Target, a fatty acid kinase subunit A-like middle domain-containing protein from unclassified Candidatus Omnitrophota: MITKYALEFILHSKDSSPEIIKNSLAEFGNGLVVSLDSTQKENCNYRVSMITEDPTLVFDLCSQLGRIRSVKVQEAVV

Starting binder, a nanobody numbered sequentially along its chain: QVQLVESGGGSVQAGGSLRLSCAASGTTDDILIMGWFRQAPGKEREGVAALFTLFGATYYADSVKGRFTVSLDNAKNTVYLQMNSLKPEDTALYYCAAAESIPKFKLSPEDYDYWGQGTQVTVSA

Computed backbone of the complex, before any changes:
Amino acid sequence: MITKYALEFILHSKDSSPEIIKNSLAEFGNGLVVSLDSTQKENCNYRVSMITEDPTLVFDLCSQLGRIRSVKVQEAVV
Amino acid sequence: QVQLVESGGGSVQAGGSLRLSCAASGTTDDILIMGWFRQAPGKEREGVAALFTLFGATYYADSVKGRFTVSLDNAKNTVYLQMNSLKPEDTALYYCAAAESIPKFKLSPEDYDYWGQGTQVTVSA
Repeated sequence: MITKYALEFILHSKDSSPEIIKNSLAEFGNGLVVSLDSTQKENCNYRVSMITEDPTLVFDLCSQLGRIRSVKVQEAVV
Repeated sequence: QVQLVESGGGSVQAGGSLRLSCAASGTTDDILIMGWFRQAPGKEREGVAALFTLFGATYYADSVKGRFTVSLDNAKNTVYLQMNSLKPEDTALYYCAAAESIPKFKLSPEDYDYWGQGTQVTVSA
């Protein structure tokens, strides 16, 4: 049985970019979208969304880039 | 505003077991990680165990791996620390902590936003 999760979260990282984040996550899911979150005070906040089978691994990888907050998760129908 | 209340501390002989509880109340919806920390007299506060609230991933200090288990009851917003095979070296004031962001180092006390008042655990030889 393969369960997939739809994730959305904010990654706060001063030393990153959408390209760095996309490259870090490309192998771990589908539908990856990374954009600058213009609703935040600083230009270091990235909104990330994706479908993944292993959300814990995604969070561990992203935590190396910065701090993760505002997580939303749902089981995805595949 | 999040309040954390620990319970379950006490005195036990070496080799014994205790179960600590930490009840979270207030605006808990944004908490992403909860952890247990301890501080023995004359020492700095150190991380013991942590749990990611959404998927239950757990992190342990090497000194407690295999003996302590952290778990979460989402229905009660309560995190537990089951402590087995206790040693005198485990004697400390145990704190519950929580954060609204996931840090790189899950057992670093500097990265946690909310703290309880602590519950004493004493392990006698």

The site included the target's helical residues Pro55, Thr56, Phe59, Ser63 and Gln64, strand residues Tyr5, Arg67 to Arg69 and Val73, and loop residue Val71. All structures and outcomes here were computed, and no affinity was measured. Edits were always made in the binder's best design so far, the incumbent.

## Trial 1

Phe55Leu and Ser101Lys came together. In CDR2, Phe55 had rested against target Tyr5, Pro55, Phe59 and Val73; in CDR3, Ser101 had hydrogen-bonded to target Arg67. The call was that predicted binding fell sharply. No reliable pose emerged, and either edit could have been responsible.

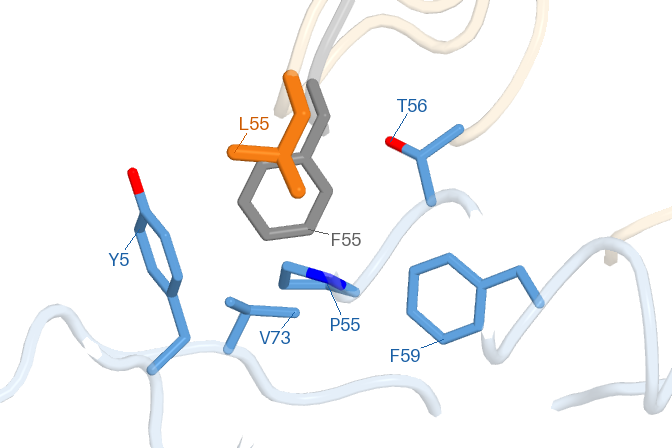
Phe55Leu near target Tyr5, Pro55, Phe59 and Val73, with the old side chain gray, the new orange and target residues blue. These views use one predicted model apiece and draw its polar contacts as dashes; the text counts only contacts that most of the models share.

## Trial 2

Tyr59Val and Ser101Ile replaced hydroxyl-bearing residues that had hydrogen-bonded to target Asp60 and Arg67, respectively. The pair severely impaired predicted binding. The complex could not be placed confidently, perhaps because neither new side chain could hydrogen-bond.

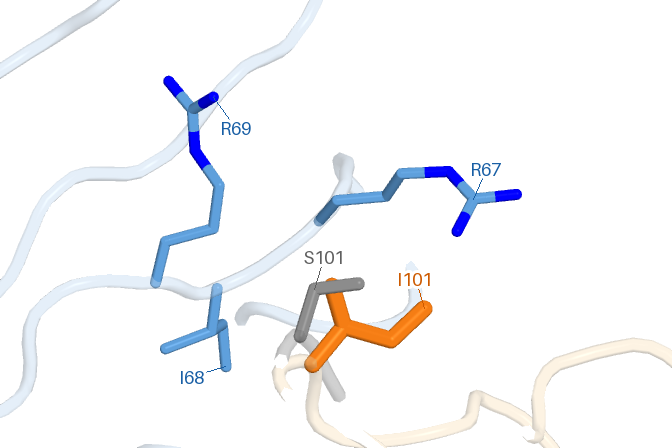
Ser101Ile near target Arg67, Ile68 and Arg69.

## Trial 3

Asp111Glu lengthened a CDR3 residue that held target Arg67 through a salt bridge and a backbone hydrogen bond. The variant was predicted to bind about as tightly as the incumbent, which stayed. Glu111 only grazed Arg67, and binder Leu32 left target Arg69, suggesting that these contacts were dispensable here.

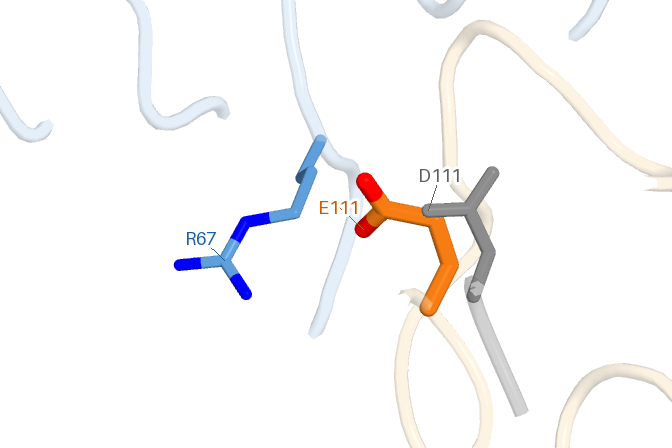
Asp111Glu beside target Arg67.

## Trial 4

Phe52Tyr and Leu54Gln altered CDR2 residues lying against target Phe59 and Val71, respectively. The predicted binding verdict was unfavorable. No dependable pose was found; both edits brought polar groups to a hydrophobic surface, a plausible shared cost.

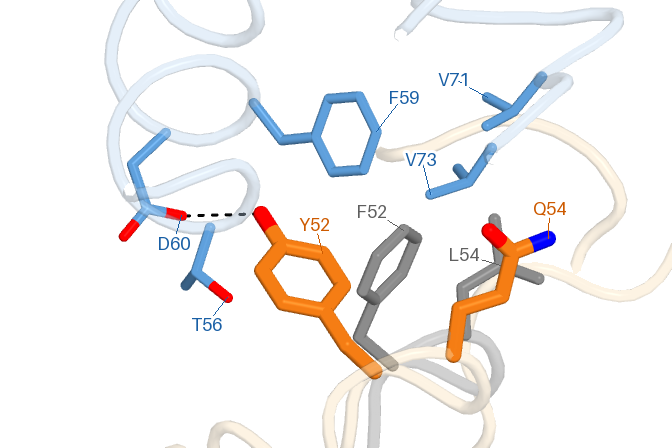
Phe52Tyr and Leu54Gln near target Phe59 and Val71.

## Trial 5

Ala57Pro changed a CDR2 residue touching target Thr56, and Lys104Arg a CDR3 residue lying on target Ser63 and Gln64. Predicted binding went up, and both edits were kept.

Pro57 touched target Thr56 and Asp60, while Arg104 formed a salt bridge with target Asp15 and hydrogen-bonded to Gln64's backbone. Binder Lys106 lost its Asp60 salt bridge but reached Ser63's backbone, and binder Phe55 and Ile102 left target Phe59. Proline's rigidity or arginine's reach might have helped.

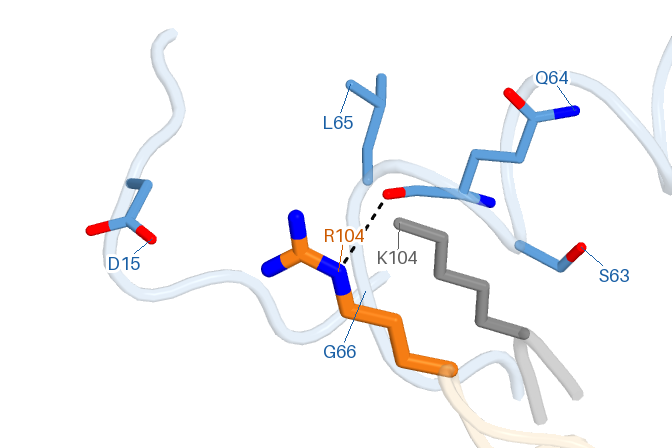
Lys104Arg near target Asp15, Ser63 and Gln64.

## Trial 6

Ser108Arg, at a position without steady target contact, accompanied Asp111Glu, at the partner of target Arg67. Together they improved predicted binding and entered the incumbent.

Glu111 retained the salt bridge without the backbone hydrogen bond, and Arg108 found no lasting partner. The contacts did not explain the gain. Asp111Glu had been neutral on an earlier background, which hinted at a role for Arg108 without isolating it.

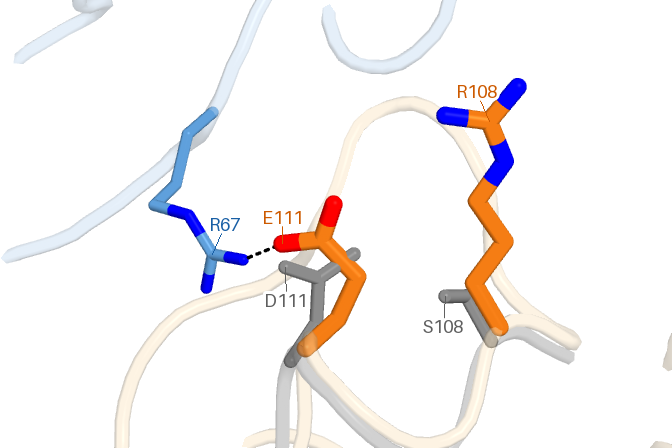
Asp111Glu and Ser108Arg, with target Arg67.

## Trial 7

Ser101Lys alone replaced the serine that hydrogen-bonded to target Arg67 and nestled against Arg67 and Arg69. The result was a far looser predicted binder than the incumbent. It had no trustworthy pose. A small hydroxyl-bearing residue probably suited this spot, where lysine added both bulk and positive charge beside two arginines.

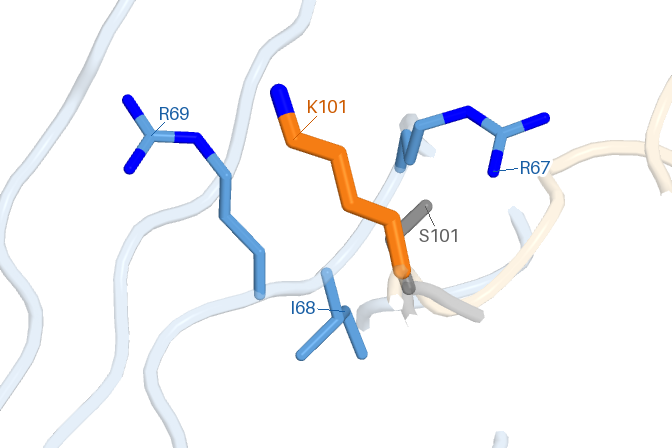
Ser101Lys laid onto the earlier design's pose, near target Arg67, Ile68 and Arg69.

## Trial 8

Thr28Ile changed a CDR1 residue with no stable target contact. The predicted verdict was neutral, and the incumbent stayed. Isoleucine made no steady contact either, presumably lying too far away to matter.

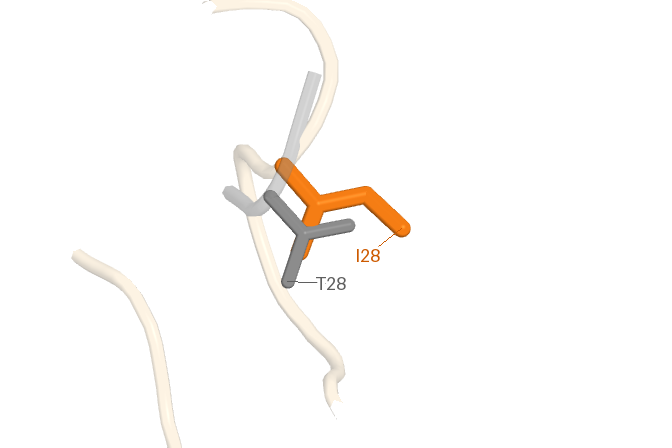
Thr28Ile, with no target residue close enough to draw.

## Trial 9

Arg104Gly removed the side chain of a residue that salt-bridged target Asp15, lay on Gln64 and hydrogen-bonded to its backbone. Predicted binding dropped steeply. Glycine merely brushed target Ser63 and Gly66, although binder Glu111 gained a backbone hydrogen bond to Arg67. Lost reach and charge, and perhaps a floppier loop, were likely causes.

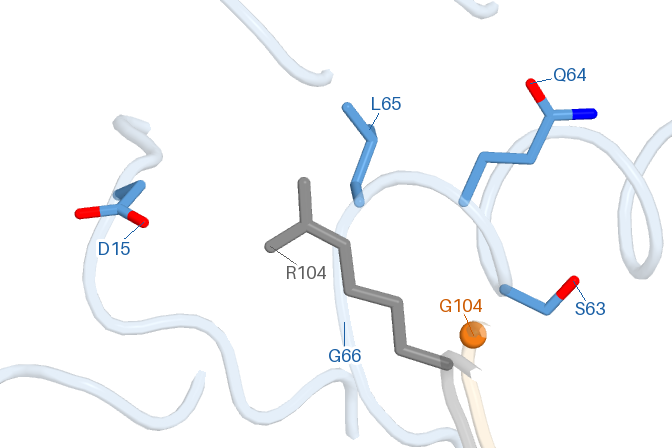
Arg104Gly near target Asp15, Ser63, Gln64 and Gly66.

## Trial 10

Phe55Leu was paired with Ser101Met. Phe55 had covered target Tyr5, Pro55 and Val73, and Ser101 had sat against target Arg67 and Arg69. The pair greatly weakened predicted binding. No convincing pose remained. Methionine was uncharged, so size or the missing hydroxyl might have mattered at 101, but the lost ring at 55 confounded that reading.

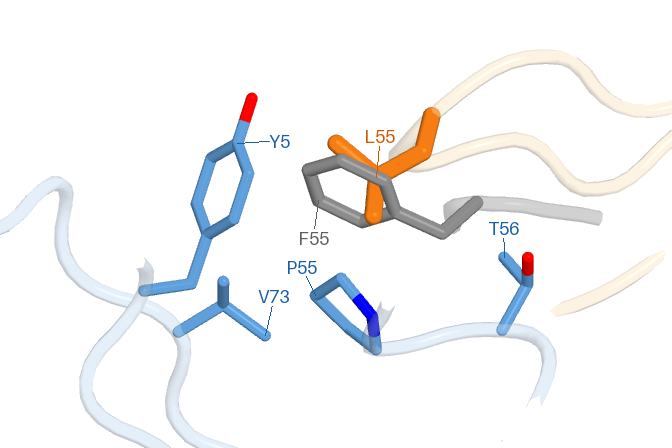
Phe55Leu near target Tyr5, Pro55, Thr56 and Val73.

## Trial 11

Phe52Asn replaced the ring that leaned on target Phe59. This variant was modelled as a much looser binder than the incumbent. Its pose was unresolved, possibly because a polar amide was costly to bury beside a hydrophobic ring.

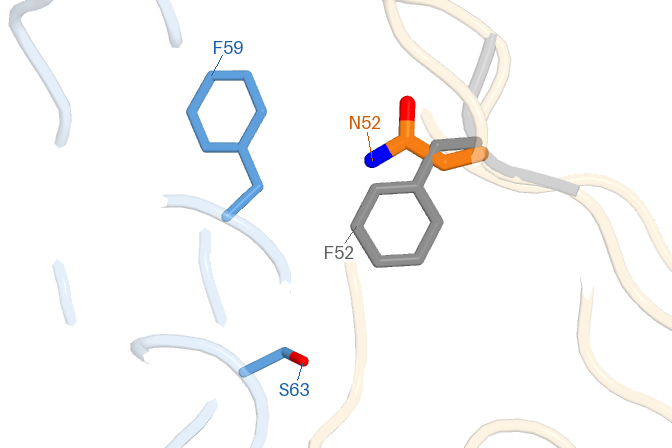
Phe52Asn near target Phe59 and Ser63.

## Trial 12

Phe52Leu changed the same neighbor of target Phe59. The predicted verdict was favorable, and the edit was carried forward.

Leu52 still touched Phe59, now joined by binder Leu54 and Ile102. Binder Tyr59 lost its hydrogen bond to target Asp60, and Arg104 its salt bridge to Asp15. A smaller nonpolar residue may have let its neighbors settle around the target's ring.

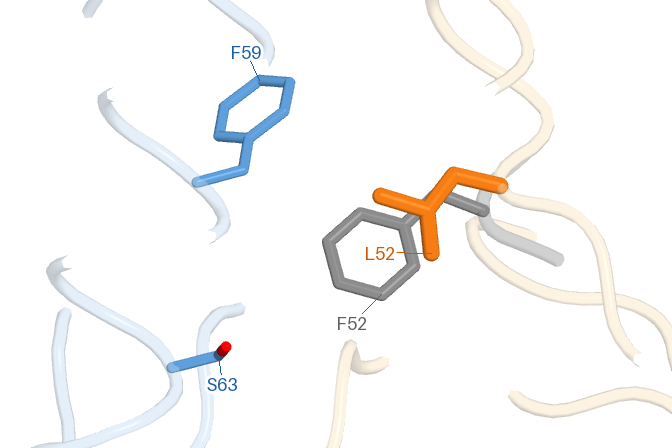
Phe52Leu near target Phe59 and Ser63.

## Trial 13

Arg104Leu replaced an arginine now resting on target Ser63 and Gln64. Predicted binding went far down. No credible pose was obtained. Since the Asp15 salt bridge was already absent, the position seemed more generally to need a long, positively charged side chain.

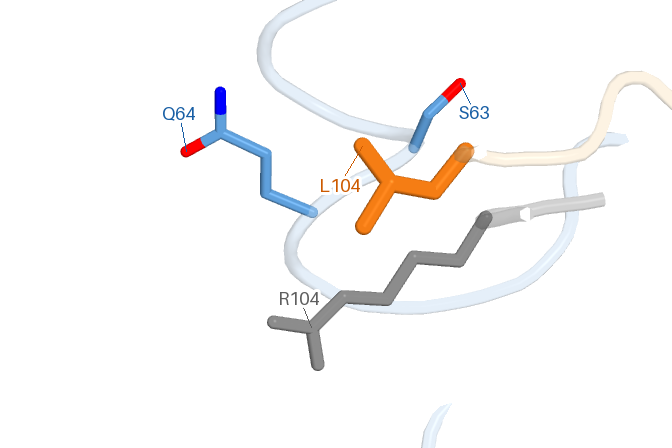
Arg104Leu near target Ser63 and Gln64.

## Trial 14

Leu52Ile and Phe55Leu altered two residues touching target Phe59, with Phe55 also covering target Tyr5, Pro55 and Val73. They strongly impaired predicted binding.

Ile52 scarcely reached Phe59, and Leu55 retained only Pro55, although binder Tyr59 regained target Asp60. Leucine appeared too small to span the patch, but isoleucine's branching could also have contributed.

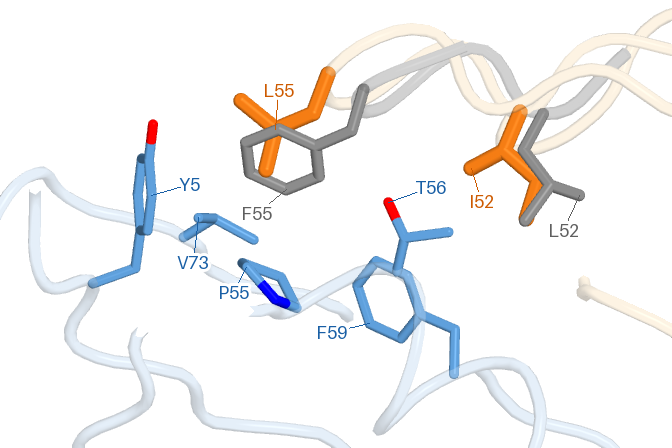
Phe55Leu and Leu52Ile near target Tyr5, Pro55, Phe59 and Val73.

## Trial 15

Leu52Ala trimmed the side chain touching target Phe59. The variant was predicted to bind about as well as the incumbent, which kept leucine.

Ala52 had no steady contact, and binder Leu54, Phe55 and Ile102 also left Phe59. Polar links may have compensated: binder Phe55 gained a backbone hydrogen bond to target Thr56, Tyr59 bonded to Asp60, and Arg104 bridged to Asp15. Being nonpolar seemed to matter more at 52 than being large.

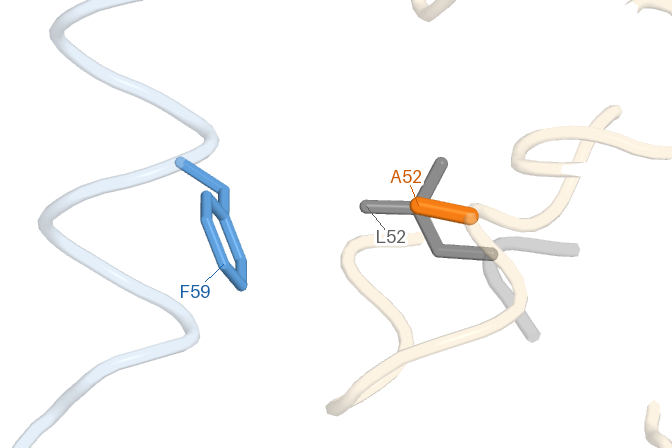
Leu52Ala beside target Phe59.

## Trial 16

Pro103Phe replaced a CDR3 proline that only skimmed target Ser63 and Arg67. The predicted verdict was favorable, and this variant became the incumbent. Phe103 lay against Arg67, whose long chain and flat, charged head could plausibly support hydrophobic or cation–π contact with the ring.

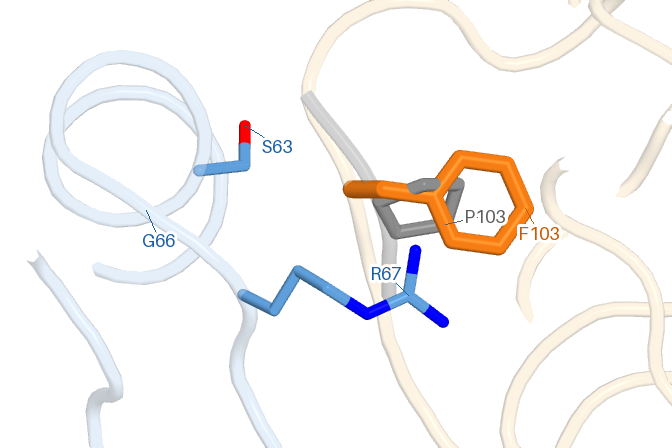
Pro103Phe near target Ser63, Gly66 and Arg67.

## Trial 17

Phe55Gln replaced the ring covering target Tyr5, Pro55, Phe59 and Val73, while Glu100Val changed a CDR3 residue just grazing target Ile68 and Arg69. Predicted binding fell heavily. The pose was uncertain. Glutamine probably suited the hydrophobic patch poorly, though losing an acid near Arg69 might also have hurt.

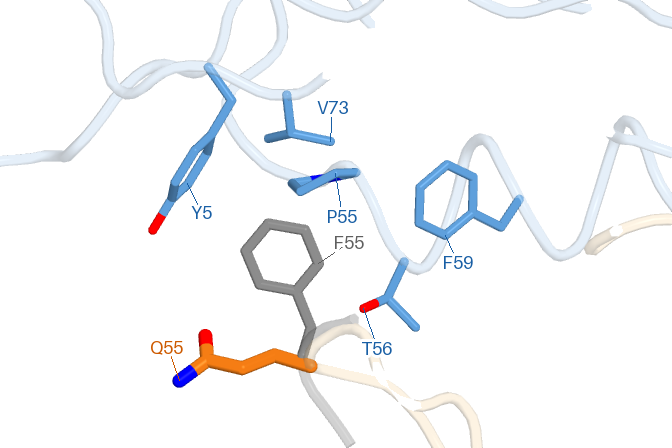
Phe55Gln laid onto the earlier design's pose, near target Tyr5, Pro55, Phe59 and Val73.

## The design and its lessons

The best design came from trial 16 and carried Phe52Leu, Ala57Pro, Pro103Phe, Lys104Arg, Ser108Arg and Asp111Glu. It had a confidently modelled interface and was predicted to bind far better than the start.

Final sequence: QVQLVESGGGSVQAGGSLRLSCAASGTTDDILIMGWFRQAPGKEREGVAALLTLFGPTYYADSVKGRFTVSLDNAKNTVYLQMNSLKPEDTALYYCAAAESIFRFKLRPEEYDYWGQGTQVTVSA

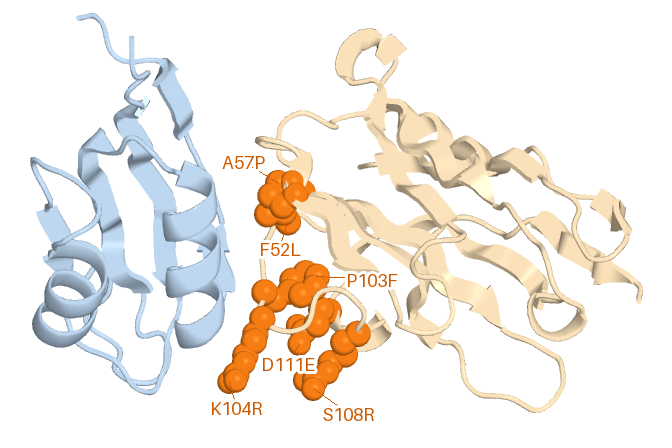
The final complex, with the target pale blue, the binder pale orange and side chains differing from the start as orange spheres.

The predictions favored nonpolar cover for the target's patch of Tyr5, Pro55, Phe59, Val71 and Val73. Binder Leu32, Leu54 and Phe55 supplied it, with leucine or alanine at 52 and Pro57 on neighboring target Thr56. Every variant lacking Phe55 fared much worse, although each carried a second edit.

Along the target's strand, binder Ile102 paired backbones with Ile68, while Arg67 was met by a small hydrogen-bonding Ser101, an aromatic Phe103 and an acid at 111. Target Ser63 and Gln64 were served by the long, basic binder residues Arg104 and Lys106.

The predictions argued against asparagine at binder position 52, glycine or leucine at 104, and lysine at 101. Less certainly, they also disfavored other bulky residues at 101 and polar groups over the hydrophobic patch.